# Recognizing the Helices and Strand Edge of Ferrous Iron Transport Protein A

Ferrous iron transport protein A from Cyanobacteriota poses a mixed chemical problem. A strand offers backbone hydrogen bonds, while nearby helices and loops present nonpolar groups among serines and charged side chains. A binder must complement both surfaces with one fold.

Target sequence: MDYTGFQSRTIALFLQRQRLTHRRMLEQCNLSLQSSELIIECPDKLATRAVWLRRVHIAKAAPKLGIASIRFK

Starting minibinder, 90 residues: SVAWREKLNPVLKLFAELKRLGARFSKLKKKFKAGKATLAALKRALREAEKLERKLEAAKSDDKELHELALEFIKYIVRELKEMIAEKEQ

All structures and outcomes here are computed rather than measured, with each substitution's effect inferred from a modelled interface. Each variant is compared with the parent sequence, the best design up to that point.

## The third helix

The first variant changes binder Leu66, which rests against target Leu65, to Val. With this substitution, predicted affinity falls. The model cannot place the variant confidently, so a loss of reach by the shorter, branched side chain is only an inference. Leu66 stays.

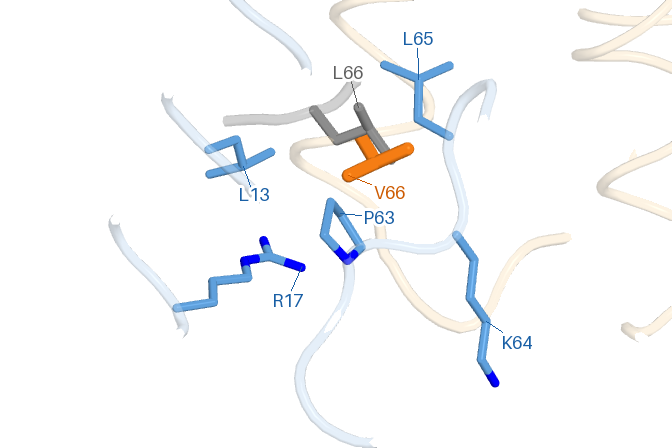
Binder Leu66 (gray) to Val (orange), with target Leu13, Arg17, Pro63, Lys64 and Leu65 in blue. Here and below, any dashes link polar atoms that lie close in one sampled model; some don't hold up in repeat predictions, and the text doesn't count them.

Phe73 to Val alters a binder residue that touches target Met1, Asp2, Tyr3 and Phe6. Modelled binding is impaired. No reliable pose emerges, but valine is probably too small to cover the same surface, and Phe73 is kept.

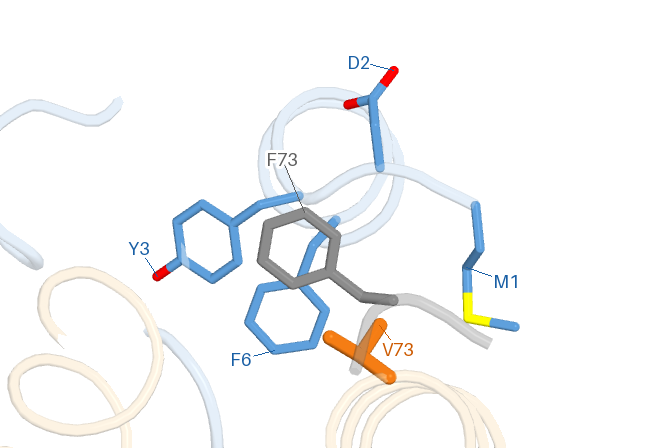
Binder Phe73 to Val, with target Met1, Asp2, Tyr3 and Phe6.

Binder Leu66 to Gln revisits the contact with target Leu65. For this substitution, the model expects binding to fall. The pose is again uncertain, and a polar amide may suit the nonpolar neighbor poorly. The parent sequence stands.

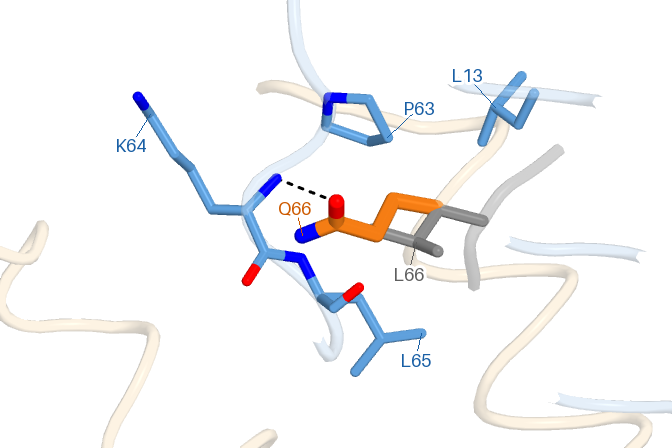
Binder Leu66 to Gln, with target Leu13, Pro63, Lys64 and Leu65.

## The amino-terminal strand

Binder Glu6, which has no steady target contact, is changed to Met. Predicted affinity holds steady. In a shifted pose, Met6 meets target Arg55, Val56 and Ala59 and forms a backbone hydrogen bond with Ile70. Binder Trp4 gains contacts with target Trp52 and Phe72, and binder Arg5 a salt bridge to target Glu37. The rearrangement apparently brings no net advantage, and Glu6 stays.

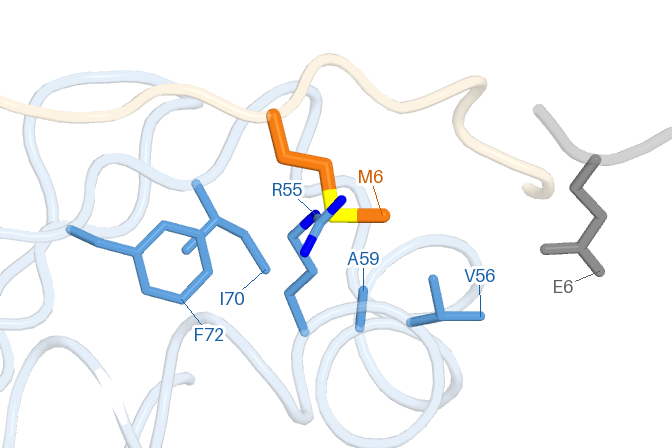
Binder Glu6 to Met, the old binder overlaid on the new pose, with target Arg55, Val56, Ala59 and Ile70.

Glu6 to Pro replaces the same unengaged binder residue. Computed binding is preserved. Proline touches target Pro63 and Ala68, perhaps too lightly to matter, and is not adopted.

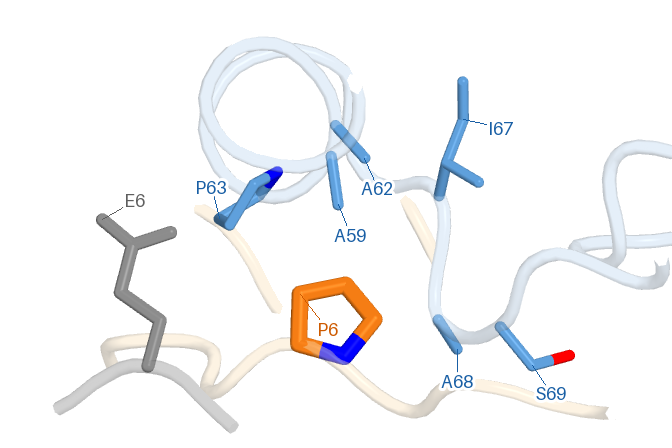
Binder Glu6 to Pro, the old binder overlaid on the new pose, with target Ala62, Pro63 and Ala68.

## The helical face

Binder Leu66, next to target Leu65, is now changed to Pro. The model expects binding to hold. Proline contacts target Leu13, Pro63 and Leu65, while binder Val11 reaches target Leu65 and binder Lys19 reaches target Ser35. Near the start of a helix, its compact nonpolar ring may fit as valine and glutamine do not. Leu66 is retained.

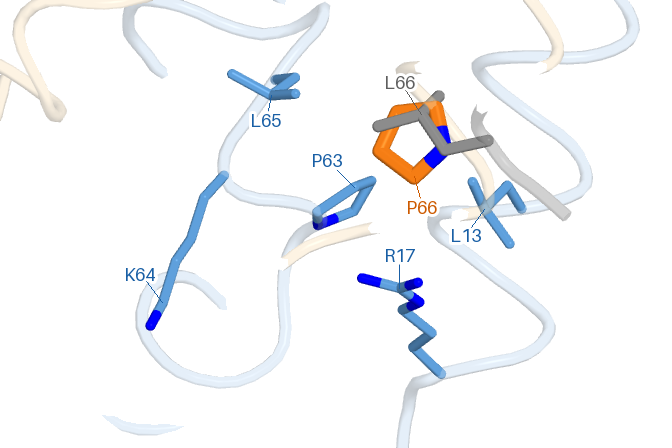
Binder Leu66 to Pro, with target Leu13, Pro63 and Leu65.

Leu18 to Tyr changes a residue in the binder's first helix that lies against target Phe6. With the binder so modified, predicted affinity falls. The larger, hydroxyl-bearing ring may crowd the site, though there is no dependable pose to confirm it. Leu18 stays.

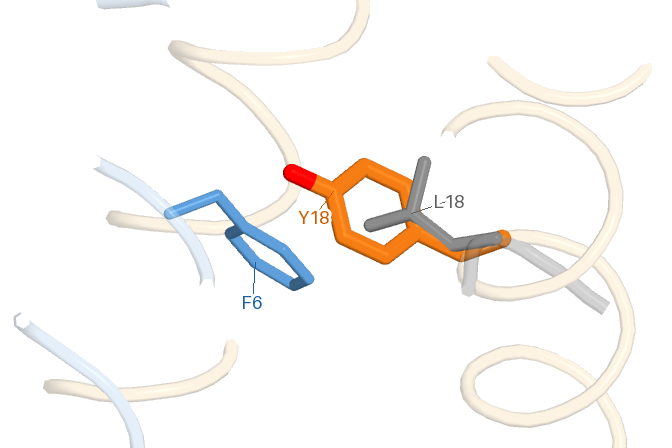
Binder Leu18 to Tyr, the variant overlaid on the earlier pose, with target Phe6.

Binder Lys19, which touches target Gly66, is changed to His. Modelled binding is greatly improved. Histidine nestles among target Phe6, Thr10, Ser36 and Gly66 and hydrogen-bonds to the backbone of Leu65. Binder Ala16 and Ala23 also gain contact with target Gly66 and Ser35, respectively. The ring probably suits this site by combining compact packing with a directed polar bond. His19 enters the parent sequence.

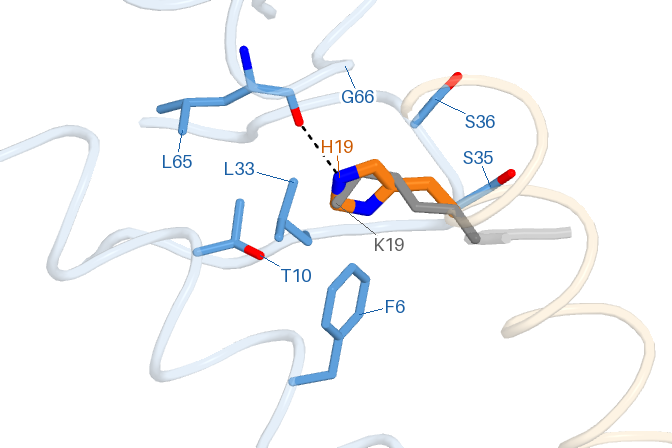
Binder Lys19 to His, with target Phe6, Thr10, Ser36, Leu65 and Gly66.

Phe15 to Asp replaces a binder ring that only grazes target Lys64, Leu65 and Gly66. The model expects binding to fall sharply. Aspartate grazes the same residues, but binder Ala16 loses target Gly66, while binder Arg5 gains a salt bridge to target Glu37. The ring may support the binder's own packing, or a charge may be costly to shield from water here. Phe15 is kept.

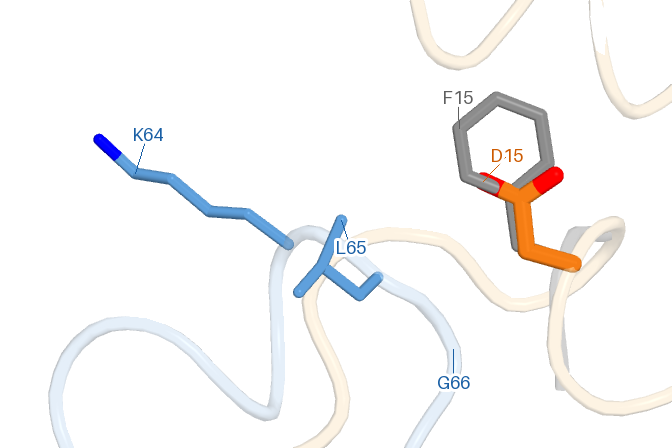
Binder Phe15 to Asp, with target Lys64, Leu65 and Gly66.

Binder His19 to Phe exchanges the ring that is hydrogen-bonded to target Leu65. Predicted affinity drops steeply. Phenylalanine contacts target Phe6, Thr10, Ser35, Ser36 and Gly66 but cannot make that bond. Binder Ala16 and Ala23 lose their contacts, although binder Val2 gains target Arg55, Ile70 and Phe72. An aromatic ring alone seems insufficient, and His19 stays.

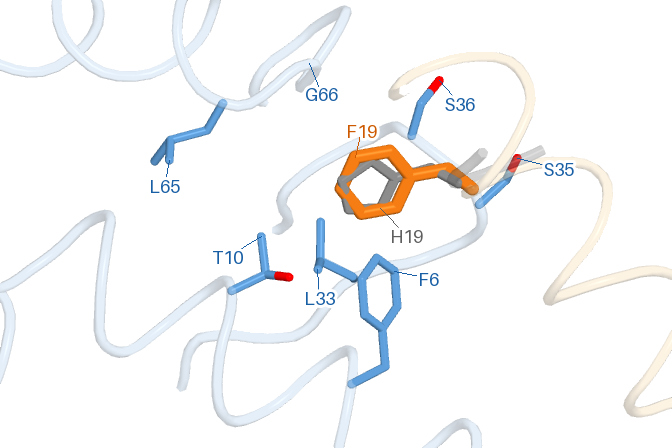
Binder His19 to Phe, with target Phe6, Thr10, Ser35, Ser36, Leu65 and Gly66.

## Around target Pro63

Binder Leu12, lying against target Pro63 and Lys64, is changed to Gln. Computed binding is improved. Glutamine touches the same pair, so the contacts do not explain the gain, though a partly exposed position might favor a side chain with some polarity. Gln12 is carried forward.

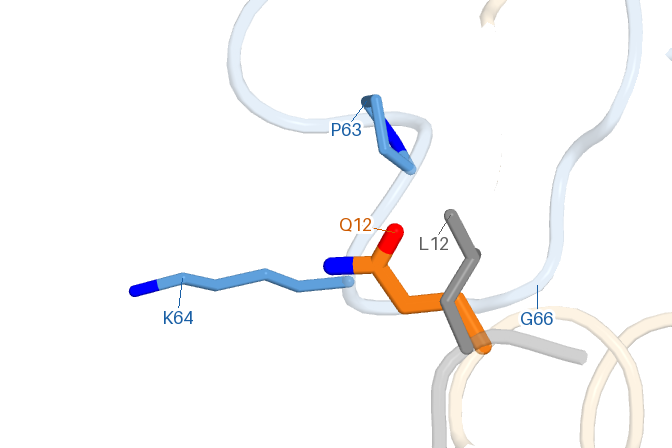
Binder Leu12 to Gln, with target Pro63, Lys64 and Gly66.

Leu8 to Glu alters a binder loop residue in contact with target Pro63 and Ala68. The model expects binding to hold. Glutamate makes no steady contact, which suggests that the leucine's packing contributes little. The parent sequence keeps Leu8.

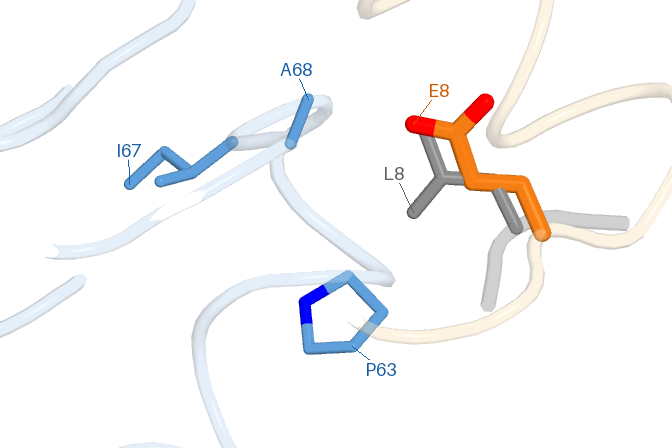
Binder Leu8 to Glu, with target Pro63, Ile67 and Ala68.

In the current parent sequence, binder Glu6 touches target Pro63 and pairs with the backbone of Ala68. Under Glu6 to Asp, predicted affinity holds steady. Aspartate maintains neither contact, implying that glutamate adds little here. The substitution is not adopted.

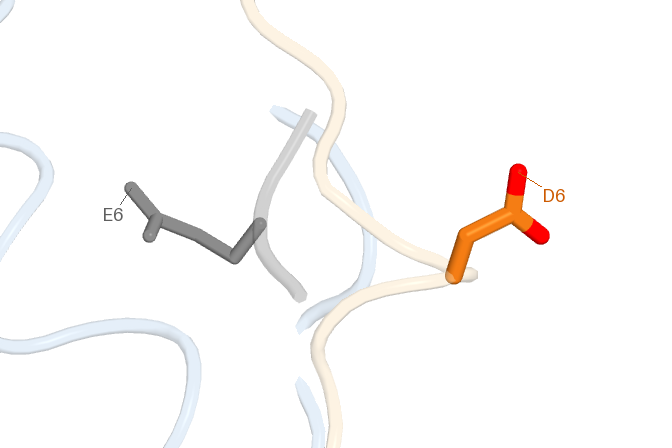
Binder Glu6 to Asp, the old binder overlaid on the new pose, with no target residue near enough to draw.

Binder Glu6 to Phe starts from those same contacts with target Pro63 and Ala68. Modelled binding is improved. The backbone bond persists, and the residue now spreads across target Ala59, Ala62, Pro63, Ala68, Ser69 and Ile70. Binder Ser1 gains a hydrogen bond to target Arg71, and binder Trp4 meets target Arg55. A broad ring plausibly fills this largely nonpolar patch better than the acids, methionine or proline, though the last two were tried in an earlier background. The substitution joins the parent sequence.

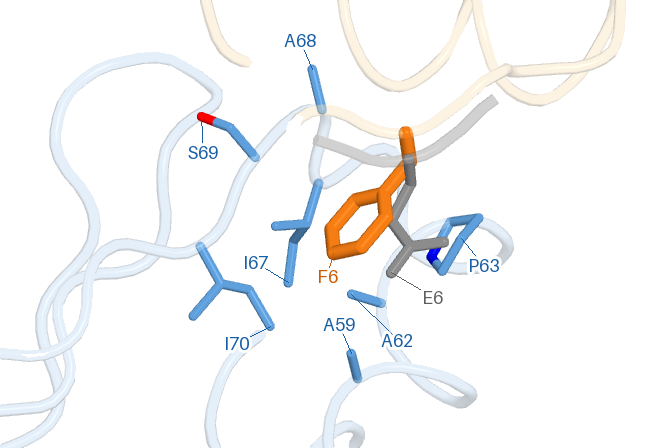
Binder Glu6 to Phe, with target Ala59, Ala62, Pro63, Ala68, Ser69 and Ile70.

## Along the first helix

Binder Arg20, which brushes target Ser35 and Ser36, is changed to Lys. The model expects binding to hold. Lysine settles against target Ser36 and conserves the charge, probably changing little. Arg20 stays.

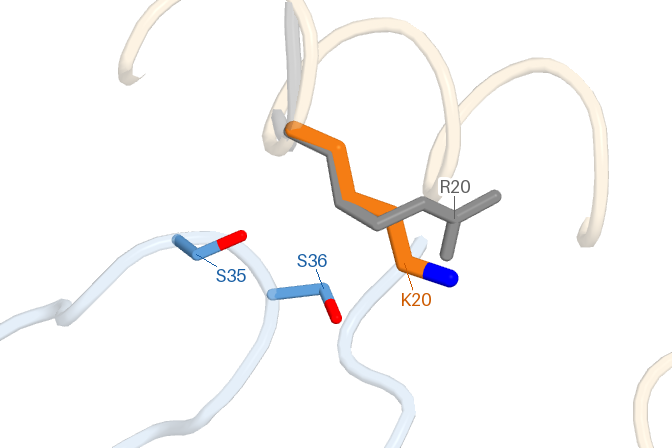
Binder Arg20 to Lys, with target Ser35 and Ser36.

Ala23 to Phe enlarges a binder residue touching target Ser35. Predicted affinity stays level. The ring adds target Gln34, but this polar surface may offer it little reward. Ala23 is kept.

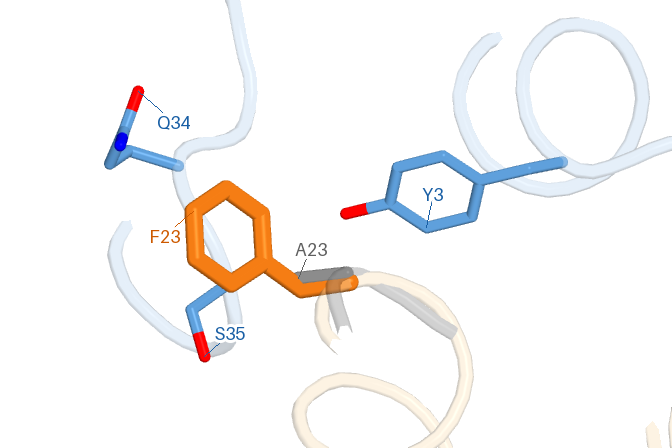
Binder Ala23 to Phe, with target Tyr3, Gln34 and Ser35.

Binder Gln12, against target Pro63 and Lys64, is changed to Trp. Computed binding is preserved. Both contacts persist, while binder Val2 loses target Trp52 and binder Glu65 loses its salt bridge to target Arg17. Tryptophan shares with glutamine a side-chain NH that leucine lacks, but no contact shows that this matters. Gln12 stays.

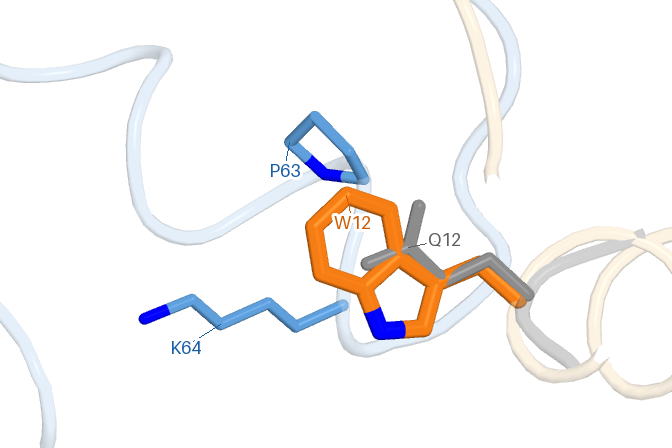
Binder Gln12 to Trp, with target Pro63 and Lys64.

## The whole interface

The best design combines Glu6 to Phe, Leu12 to Gln and Lys19 to His. Its interface is confidently modelled, and its predicted binding is far better than that of the starting design.

Final sequence: SVAWRFKLNPVQKLFAELHRLGARFSKLKKKFKAGKATLAALKRALREAEKLERKLEAAKSDDKELHELALEFIKYIVRELKEMIAEKEQ

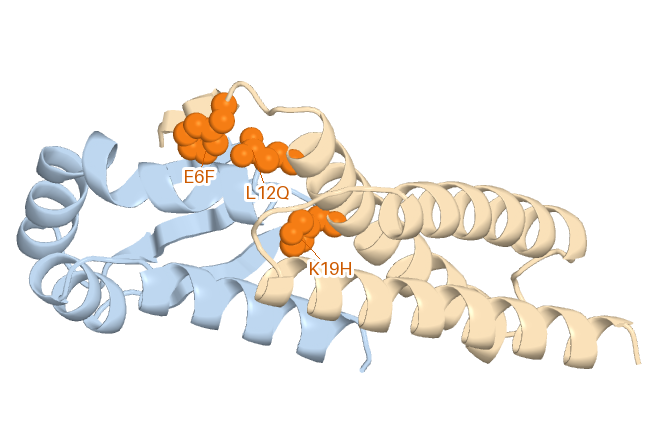
The final complex, with the target pale blue, the binder pale orange and the side chains that differ from the start as orange spheres.

The predictions favor a binder strand that pairs with the backbone of target Ala68, Ile70 and Phe72 and carries a broad nonpolar ring at binder position 6. In the first helix they favor His19, which both packs and hydrogen-bonds, together with Phe15, Leu18 and glutamine or tryptophan at position 12. In the third helix they favor leucine or proline at 66 and a large ring at 73 over the target's amino terminus. Binder Asp63 and Glu65 also pair with target Arg17, and binder Glu72 with target Arg9, though no variant isolates these salt bridges.

Binder positions 8, 20 and 23 appear tolerant of the substitutions tried. The predictions disfavor aspartate at 15, tyrosine at 18, lysine or phenylalanine at 19, valine or glutamine at 66, and valine at 73.